Mutating a minibinder against a Ruminococcus DUF3781 protein

The binder was modelled across a surface of the Ruminococcus DUF3781 domain-containing protein where a helix lies beside a group of strands and their loops, mixing hydrophobic side chains with polar and basic ones. All structures and changes in binding described here were computed, and none was measured.

Target sequence: MKDNIELLKHIDELHTTDMGELRIARNTGCAPANAVEFCREIITDCDAVITRRGKNFYALCGGIEITVNASSFTIITAHKHRENIDN

Starting binder, 69 residues: SLDGMSLAEAVSYAFERIENSVLEENRKYIYREAILLALKYGEEEEEIRELIAKILKAIEEEAERKAAQ

This is the structural model for those sequences.
Amino acid sequence: MKDNIELLKHIDELHTTDMGELRIARNTGCAPANAVEFCREIITDCDAVITRRGKNFYALCGGIEITVNASSFTIITAHKHRENIDN
Amino acid sequence: SLDGMSLAEAVSYAFERIENSVLEENRKYIYREAILLALKYGEEEEEIRELIAKILKAIEEEAERKAAQ
């Protein structure tokens, strides 16, 4: 099964913790109140690469990688993907 | 307080506090994973210490909420 299909089937269940909102905002520059919607837009982008490793989905798009717990669909964090890490 | 702890000591302390907390198991996993990912992605030590401090505060607040129910 494609990992993107599995995560996208549950896209409306995405949520995060108060801590997650603050971390996502700090790491990406979005407003904390927009953290979940910011991540949802990235995950649903047609260029997003979604993989599952262990208990988490990892969605990479536009230099941002988002980590989502696969059992609860809780967004744990989002990080800017450093330009030299994948090169 | 985390004053006087190394980063490694602060992380260990946070994991112990999370494990012994009244948080639901899913929330414990989320907080542990947040610390581990911050370390993996090389966040600054001060930022990781701030994350731990906020997690510890959230643990205390949840314990107070459950005690009031």

At the start, binder helix 2 lay along the strands, with Y29, I30, E33, L37 and Y41 facing the target. The following loop, through E43, and helix 3, through E47, L51, K54 and I55, met the target helix that carries M19, R23 and R26. Each variant was made by mutating the best binder so far, the incumbent, and was compared with it.

1. L51F was predicted to strengthen binding. The leucine in helix 3 had packed against target M19 and R23, and the phenylalanine kept both partners. Its broader ring may have covered the methionine and the aliphatic stem of the arginine more fully. This variant became the incumbent.

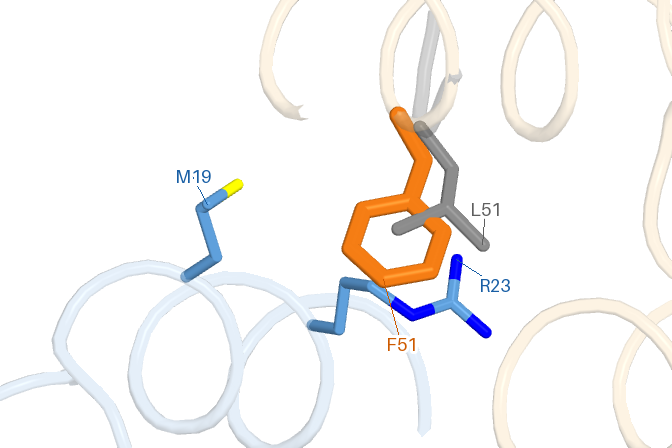
L51F beside target M19 and R23, with the old side chain gray, the new one orange and target residues blue. Only one of the repeated predictions is pictured each time, with dashes for its possible hydrogen bonds; the text follows the consensus of the predictions, so the two can differ.

2. With E33A, A34M and K40F together, predicted affinity fell sharply. Binder E33 had hydrogen-bonded to target N56 and rested on I76, A34 had only grazed target R23 and I76, and K40 had lacked a consistent partner. The variant could not be placed reliably on the target, and this comparison alone could not apportion the loss among the three helix 2 mutations.

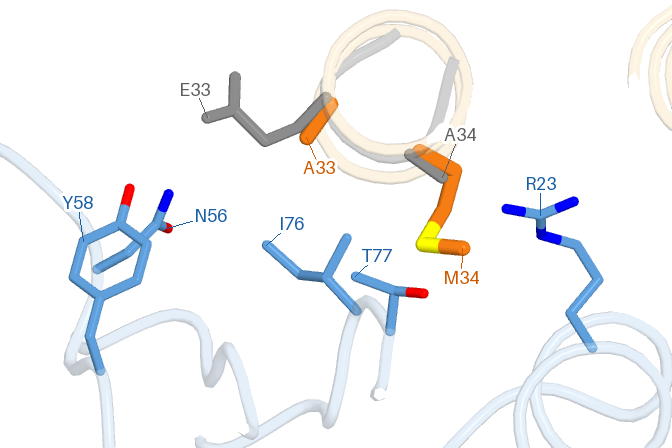
A34M and E33A, overlaid on the incumbent's pose, near target R23, N56, Y58, I76 and T77.

3. K40F alone was expected to hurt badly. No dependable binding mode emerged, although the lysine had made no lasting contact with the target. The contacts therefore offered no explanation, though an exposed position may simply suit a charged side chain better than an aromatic ring.

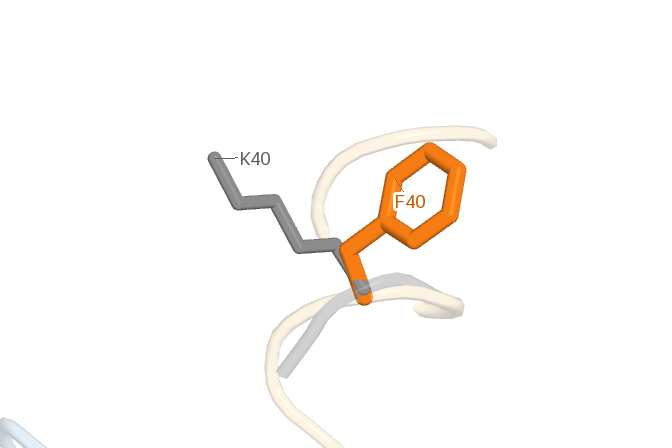
K40F, overlaid on the incumbent's pose, with no target residue near enough to draw.

4. E33A on its own was predicted to be severely damaging. Alanine could neither hydrogen-bond to target N56 nor reach as far over I76, and the binder's placement became uncertain. The glutamate probably helped to locate helix 2 on the strands.

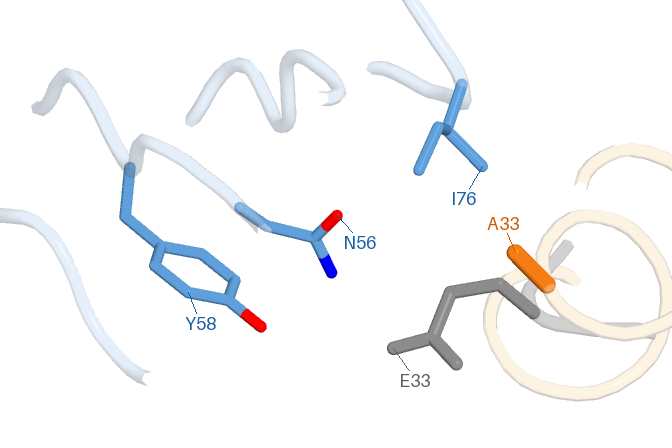
E33A, overlaid on the incumbent's pose, with target N56, Y58 and I76.

5. Predicted affinity decreased with F51W. The indole added target L22 and R26 to the phenylalanine's partners, M19 and R23, and the backbone of binder A34 gained a hydrogen bond to R23. However, binder R27 left target T17, binder Y31 left M19, and binder E43 lost its hydrogen bond to target N27. The bulkier ring seems to have made room at its neighbours' expense, and F51 stayed.

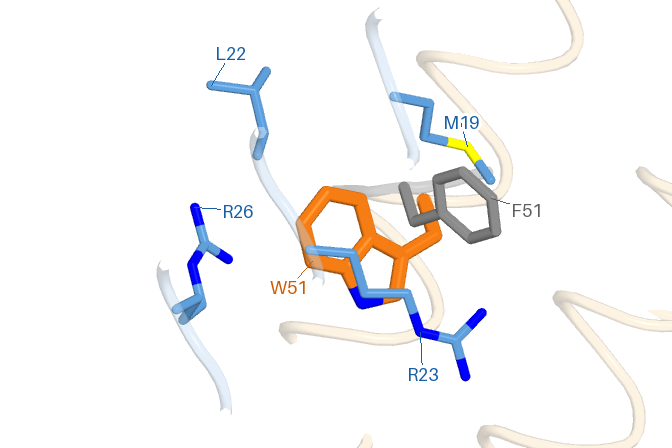
F51W among target M19, L22, R23 and R26.

6. I30L was predicted to weaken binding greatly. The isoleucine in helix 2 had nestled against target N69, T74 and I76, whereas the leucine variant had no convincing docked arrangement. Since the two residues are equally large and similarly hydrophobic, the patch probably favored the beta-branched shape.

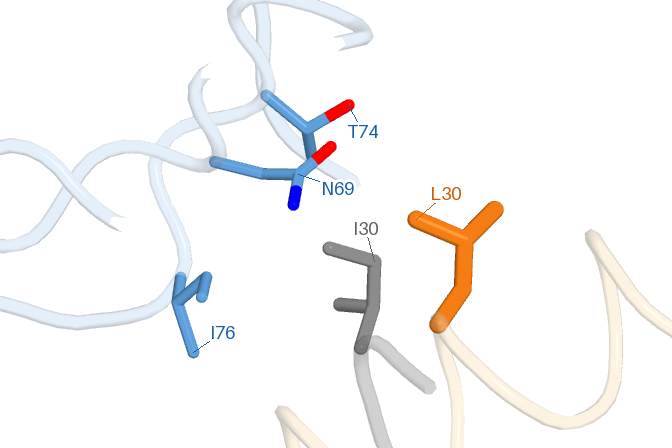
I30L, overlaid on the incumbent's pose, against target N69, T74 and I76.

7. Combining E33N, E43Y and E47Y brought a steep fall in predicted affinity. Besides the contacts of E33 with target N56 and I76, this put at risk the salt bridge from E43 to target R23, its hydrogen bond to target N27, and the packing of E47 on target R26. The resulting complex was too uncertain to interpret. Removing three acids, two of them facing arginines, was a plausible cause, but their effects could not be separated.

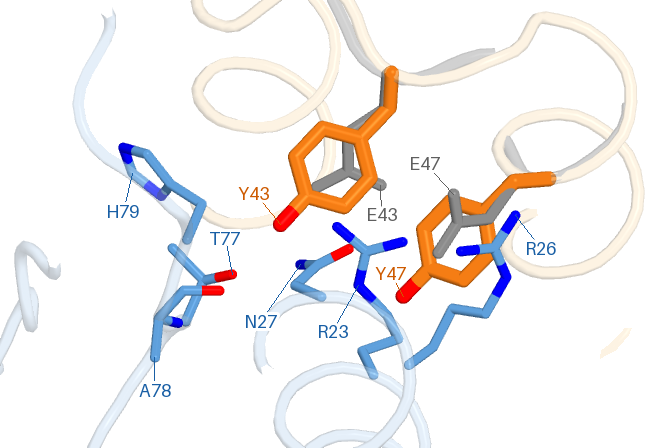
E43Y and E47Y, overlaid on the incumbent's pose, near target R23, R26, N27 and H79.

8. Y29H was expected to hurt considerably. The tyrosine had lain against target K55 and N69 and hydrogen-bonded to N56, but with histidine the binder found no well-defined position. The shorter imidazole may have been unable to reproduce those contacts or supply a useful alternative.

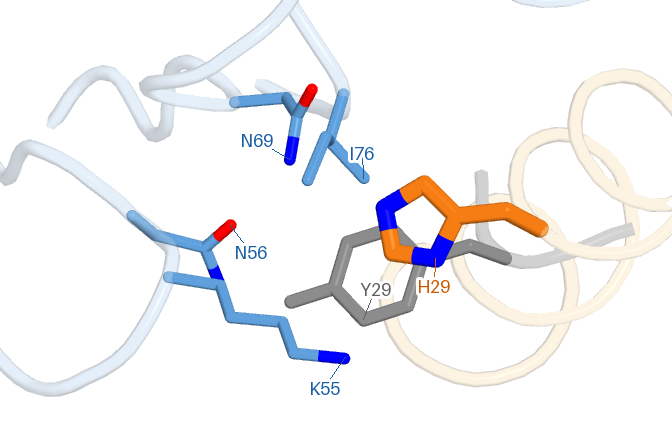
Y29H, overlaid on the incumbent's pose, with target K55, N56, N69 and I76.

9. E33L also caused a large decrease in predicted affinity, again leaving the docking unresolved. Leucine could in principle have packed on target I76, but could not replace the hydrogen bond to N56. Taken with E33A, this suggested that the site needed the glutamate's polar tip as well as its bulk.

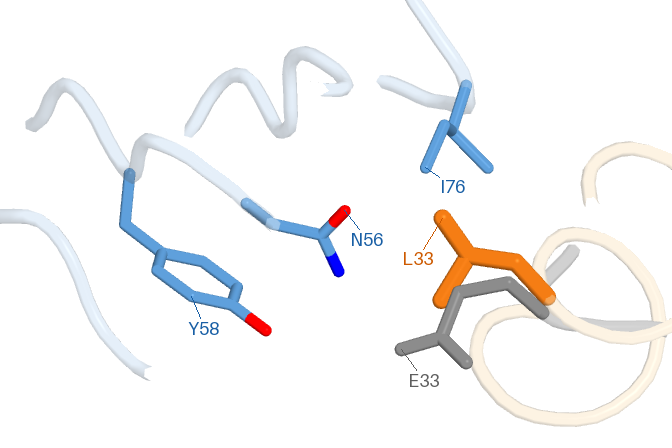
E33L, overlaid on the incumbent's pose, beside target N56, Y58 and I76.

10. K54G was predicted to be advantageous. The lysine in helix 3 had packed on target M19, which the glycine scarcely reached, so added contact did not explain the gain. Removing a positive charge near the target's arginine-bearing helix might have helped. The new incumbent carried L51F and K54G.

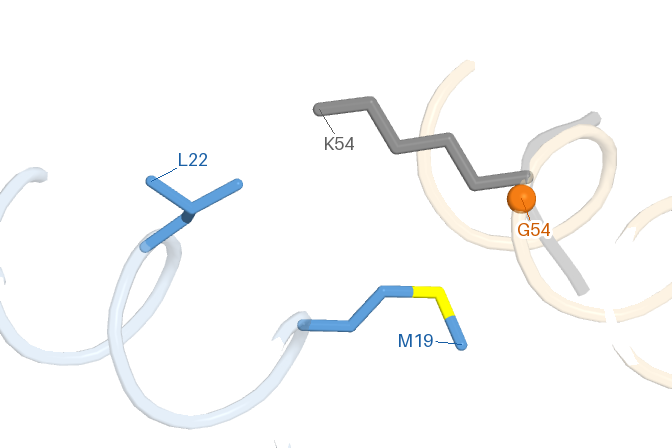
K54G next to target M19 and L22.

11. Predicted affinity fell markedly with A38T. The alanine in helix 2 had just brushed target R23 and H79, and the threonine brushed only R23. Binder E43 lost its hydrogen bond to target N27 and its packing on H79, while binder K40 came near the like-charged target R53. A branched side chain here probably crowded the interface and disturbed the adjoining loop.

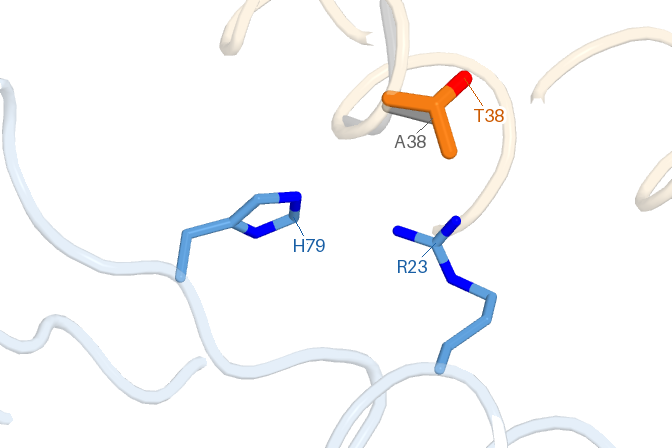
A38T near target R23 and H79.

12. L37Q was predicted to weaken binding. The glutamine retained the leucine's packing on target T67 and T77 and added a hydrogen bond to T67, but binder E33 lost its bond to target N56. The new bond apparently did not repay that loss and the cost of burying an amide, so leucine was retained.

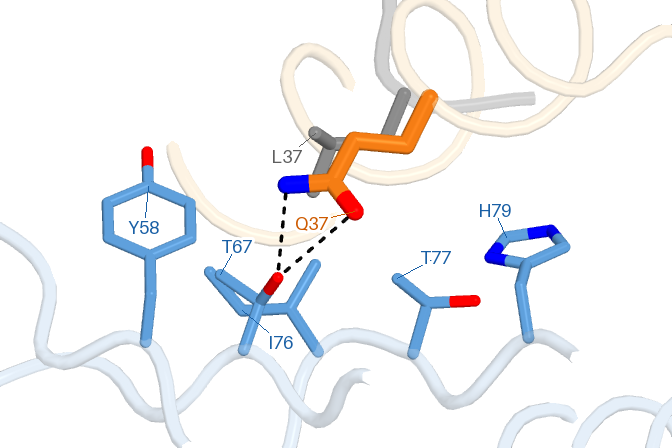
L37Q with target Y58, T67, I76, T77 and H79.

13. E50G was predicted to be strongly damaging. The glutamate in helix 3 had formed a salt bridge with target R26, whereas glycine had no persistent contact. Binder E43 also lost its hydrogen bond and packing with target H79. The missing charge pair was a likely cause, perhaps compounded by a second glycine loosening this helix.

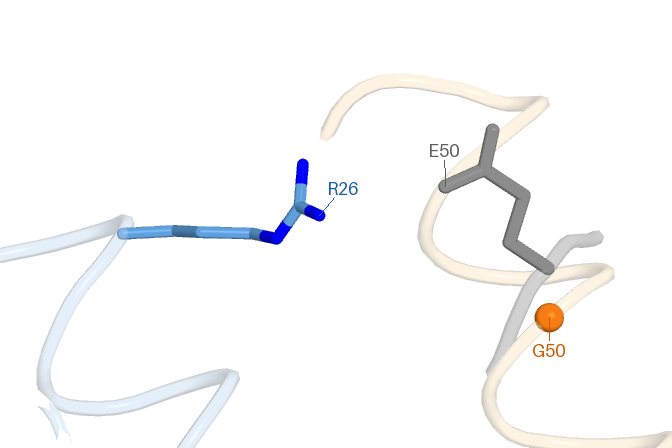
E50G opposite target R26.

14. With Y29D, E47D and F51L together, predicted affinity rose. D29 gave up the tyrosine's contacts with target N56 and N69 but kept K55, now forming a salt bridge with it. D47 still packed on target R26 and added a salt bridge, while the restored L51 touched R23 but not M19. Elsewhere, binder E33 switched its hydrogen bond from target N56 to Y58, binder K40 paired with target D86, and binder Y41 gained packing on target K80. Binder N26 and Y31 let go of target S72 and M19, respectively. Better charge pairing may have outweighed the lost contacts, though no single mutation could be credited. All three passed into the incumbent.

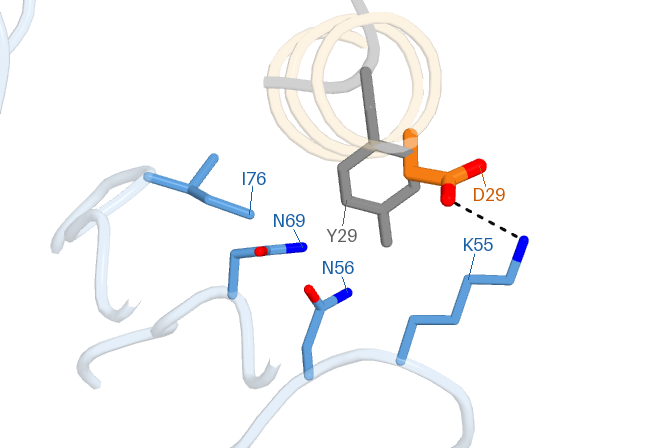
Y29D with target K55, N56, N69 and I76.

15. K40F, in this new background, was expected to hurt. Although close to the positive target R53, the lysine now packed on target I85 and formed a salt bridge with D86. Phenylalanine merely skimmed target R82, and binder Y41 lost its packing on target K80 and I85. Those losses could account for this result, though not for the earlier one with K40F.

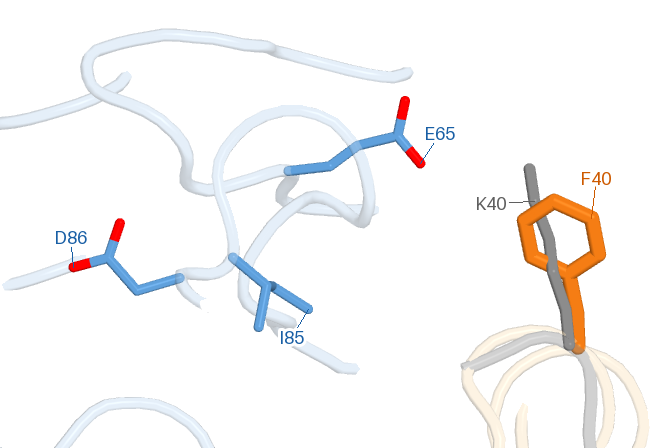
K40F near target E65, I85 and D86.

16. E33L, Y41L and E50K together greatly decreased predicted affinity, and no trustworthy complex was obtained. E33 had bonded to target Y58 and packed on I76. Y41 had hydrogen-bonded to target E65 and H81 while packing on H79, K80, H81 and I85, and E50 had paired with target R26. Leucines could not supply those side-chain hydrogen bonds, and lysine would be expected to repel R26, but each mutation's share remained unknown.

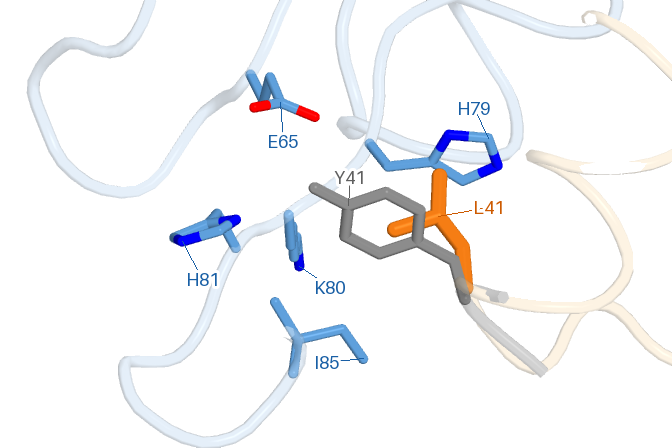
Y41L, overlaid on the incumbent's pose, among target E65, H79, K80, H81 and I85.

17. A34M alone was predicted to weaken binding substantially. Methionine packed on target I76, which alanine had only grazed. Binder L37 also gained contact with I76, and binder E43 formed a salt bridge with target R26. However, binder E33 reverted from target Y58 to N56, and binder K40 lost target I85 and D86. The longer side chain probably shifted helix 2 out of its preferred seat.

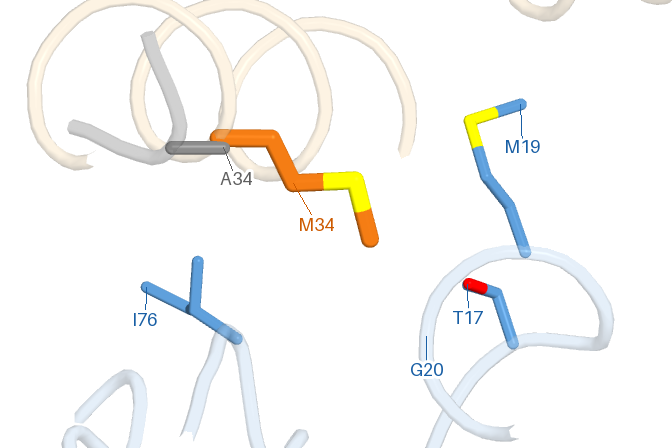
A34M with target T17, M19, G20 and I76.

Variant 14 was the best overall, with a confidently modelled interface and a predicted affinity far above that of the starting binder. It differed from the start by Y29D, E47D and K54G, position 51 having returned to leucine.

Final binder: SLDGMSLAEAVSYAFERIENSVLEENRKDIYREAILLALKYGEEEEDIRELIAGILKAIEEEAERKAAQ

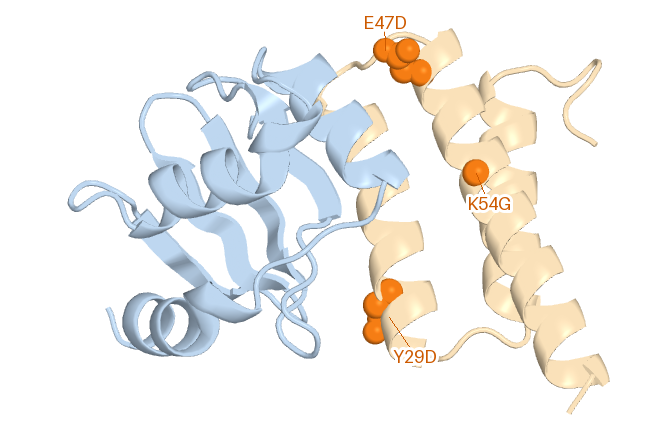
The final complex, with the target pale blue, the binder pale orange and side chains that differ from the start as orange spheres.

Along the target's strands, the predictions favor isoleucine at binder position 30 against target N69, T74 and I76, leucine at 37 against T67 and T77, and glutamate at 33 within reach of Y58 or N56. Binder positions 34 and 38 appear best kept small. The best model also holds binder Y41 against target E65 and the H79 to I85 stretch, although that tyrosine was never mutated alone.

Around this core, the predictions favor complementary charge: acids at binder positions 43, 47 and 50 facing target R23 and R26, aspartate at 29 facing target K55, and lysine at 40 facing target D86. The evidence for 29, 43 and 47 rests on modelled contacts and combined mutations. Position 51 accommodates leucine or phenylalanine, and glycine is preferred to lysine at 54. The changes to avoid are stripping away the acids, burying a polar group at 37, substituting histidine at 29 or phenylalanine at 40, and adding bulk at 34, 38 or, beyond phenylalanine, at 51, where a larger side chain cost established contacts elsewhere.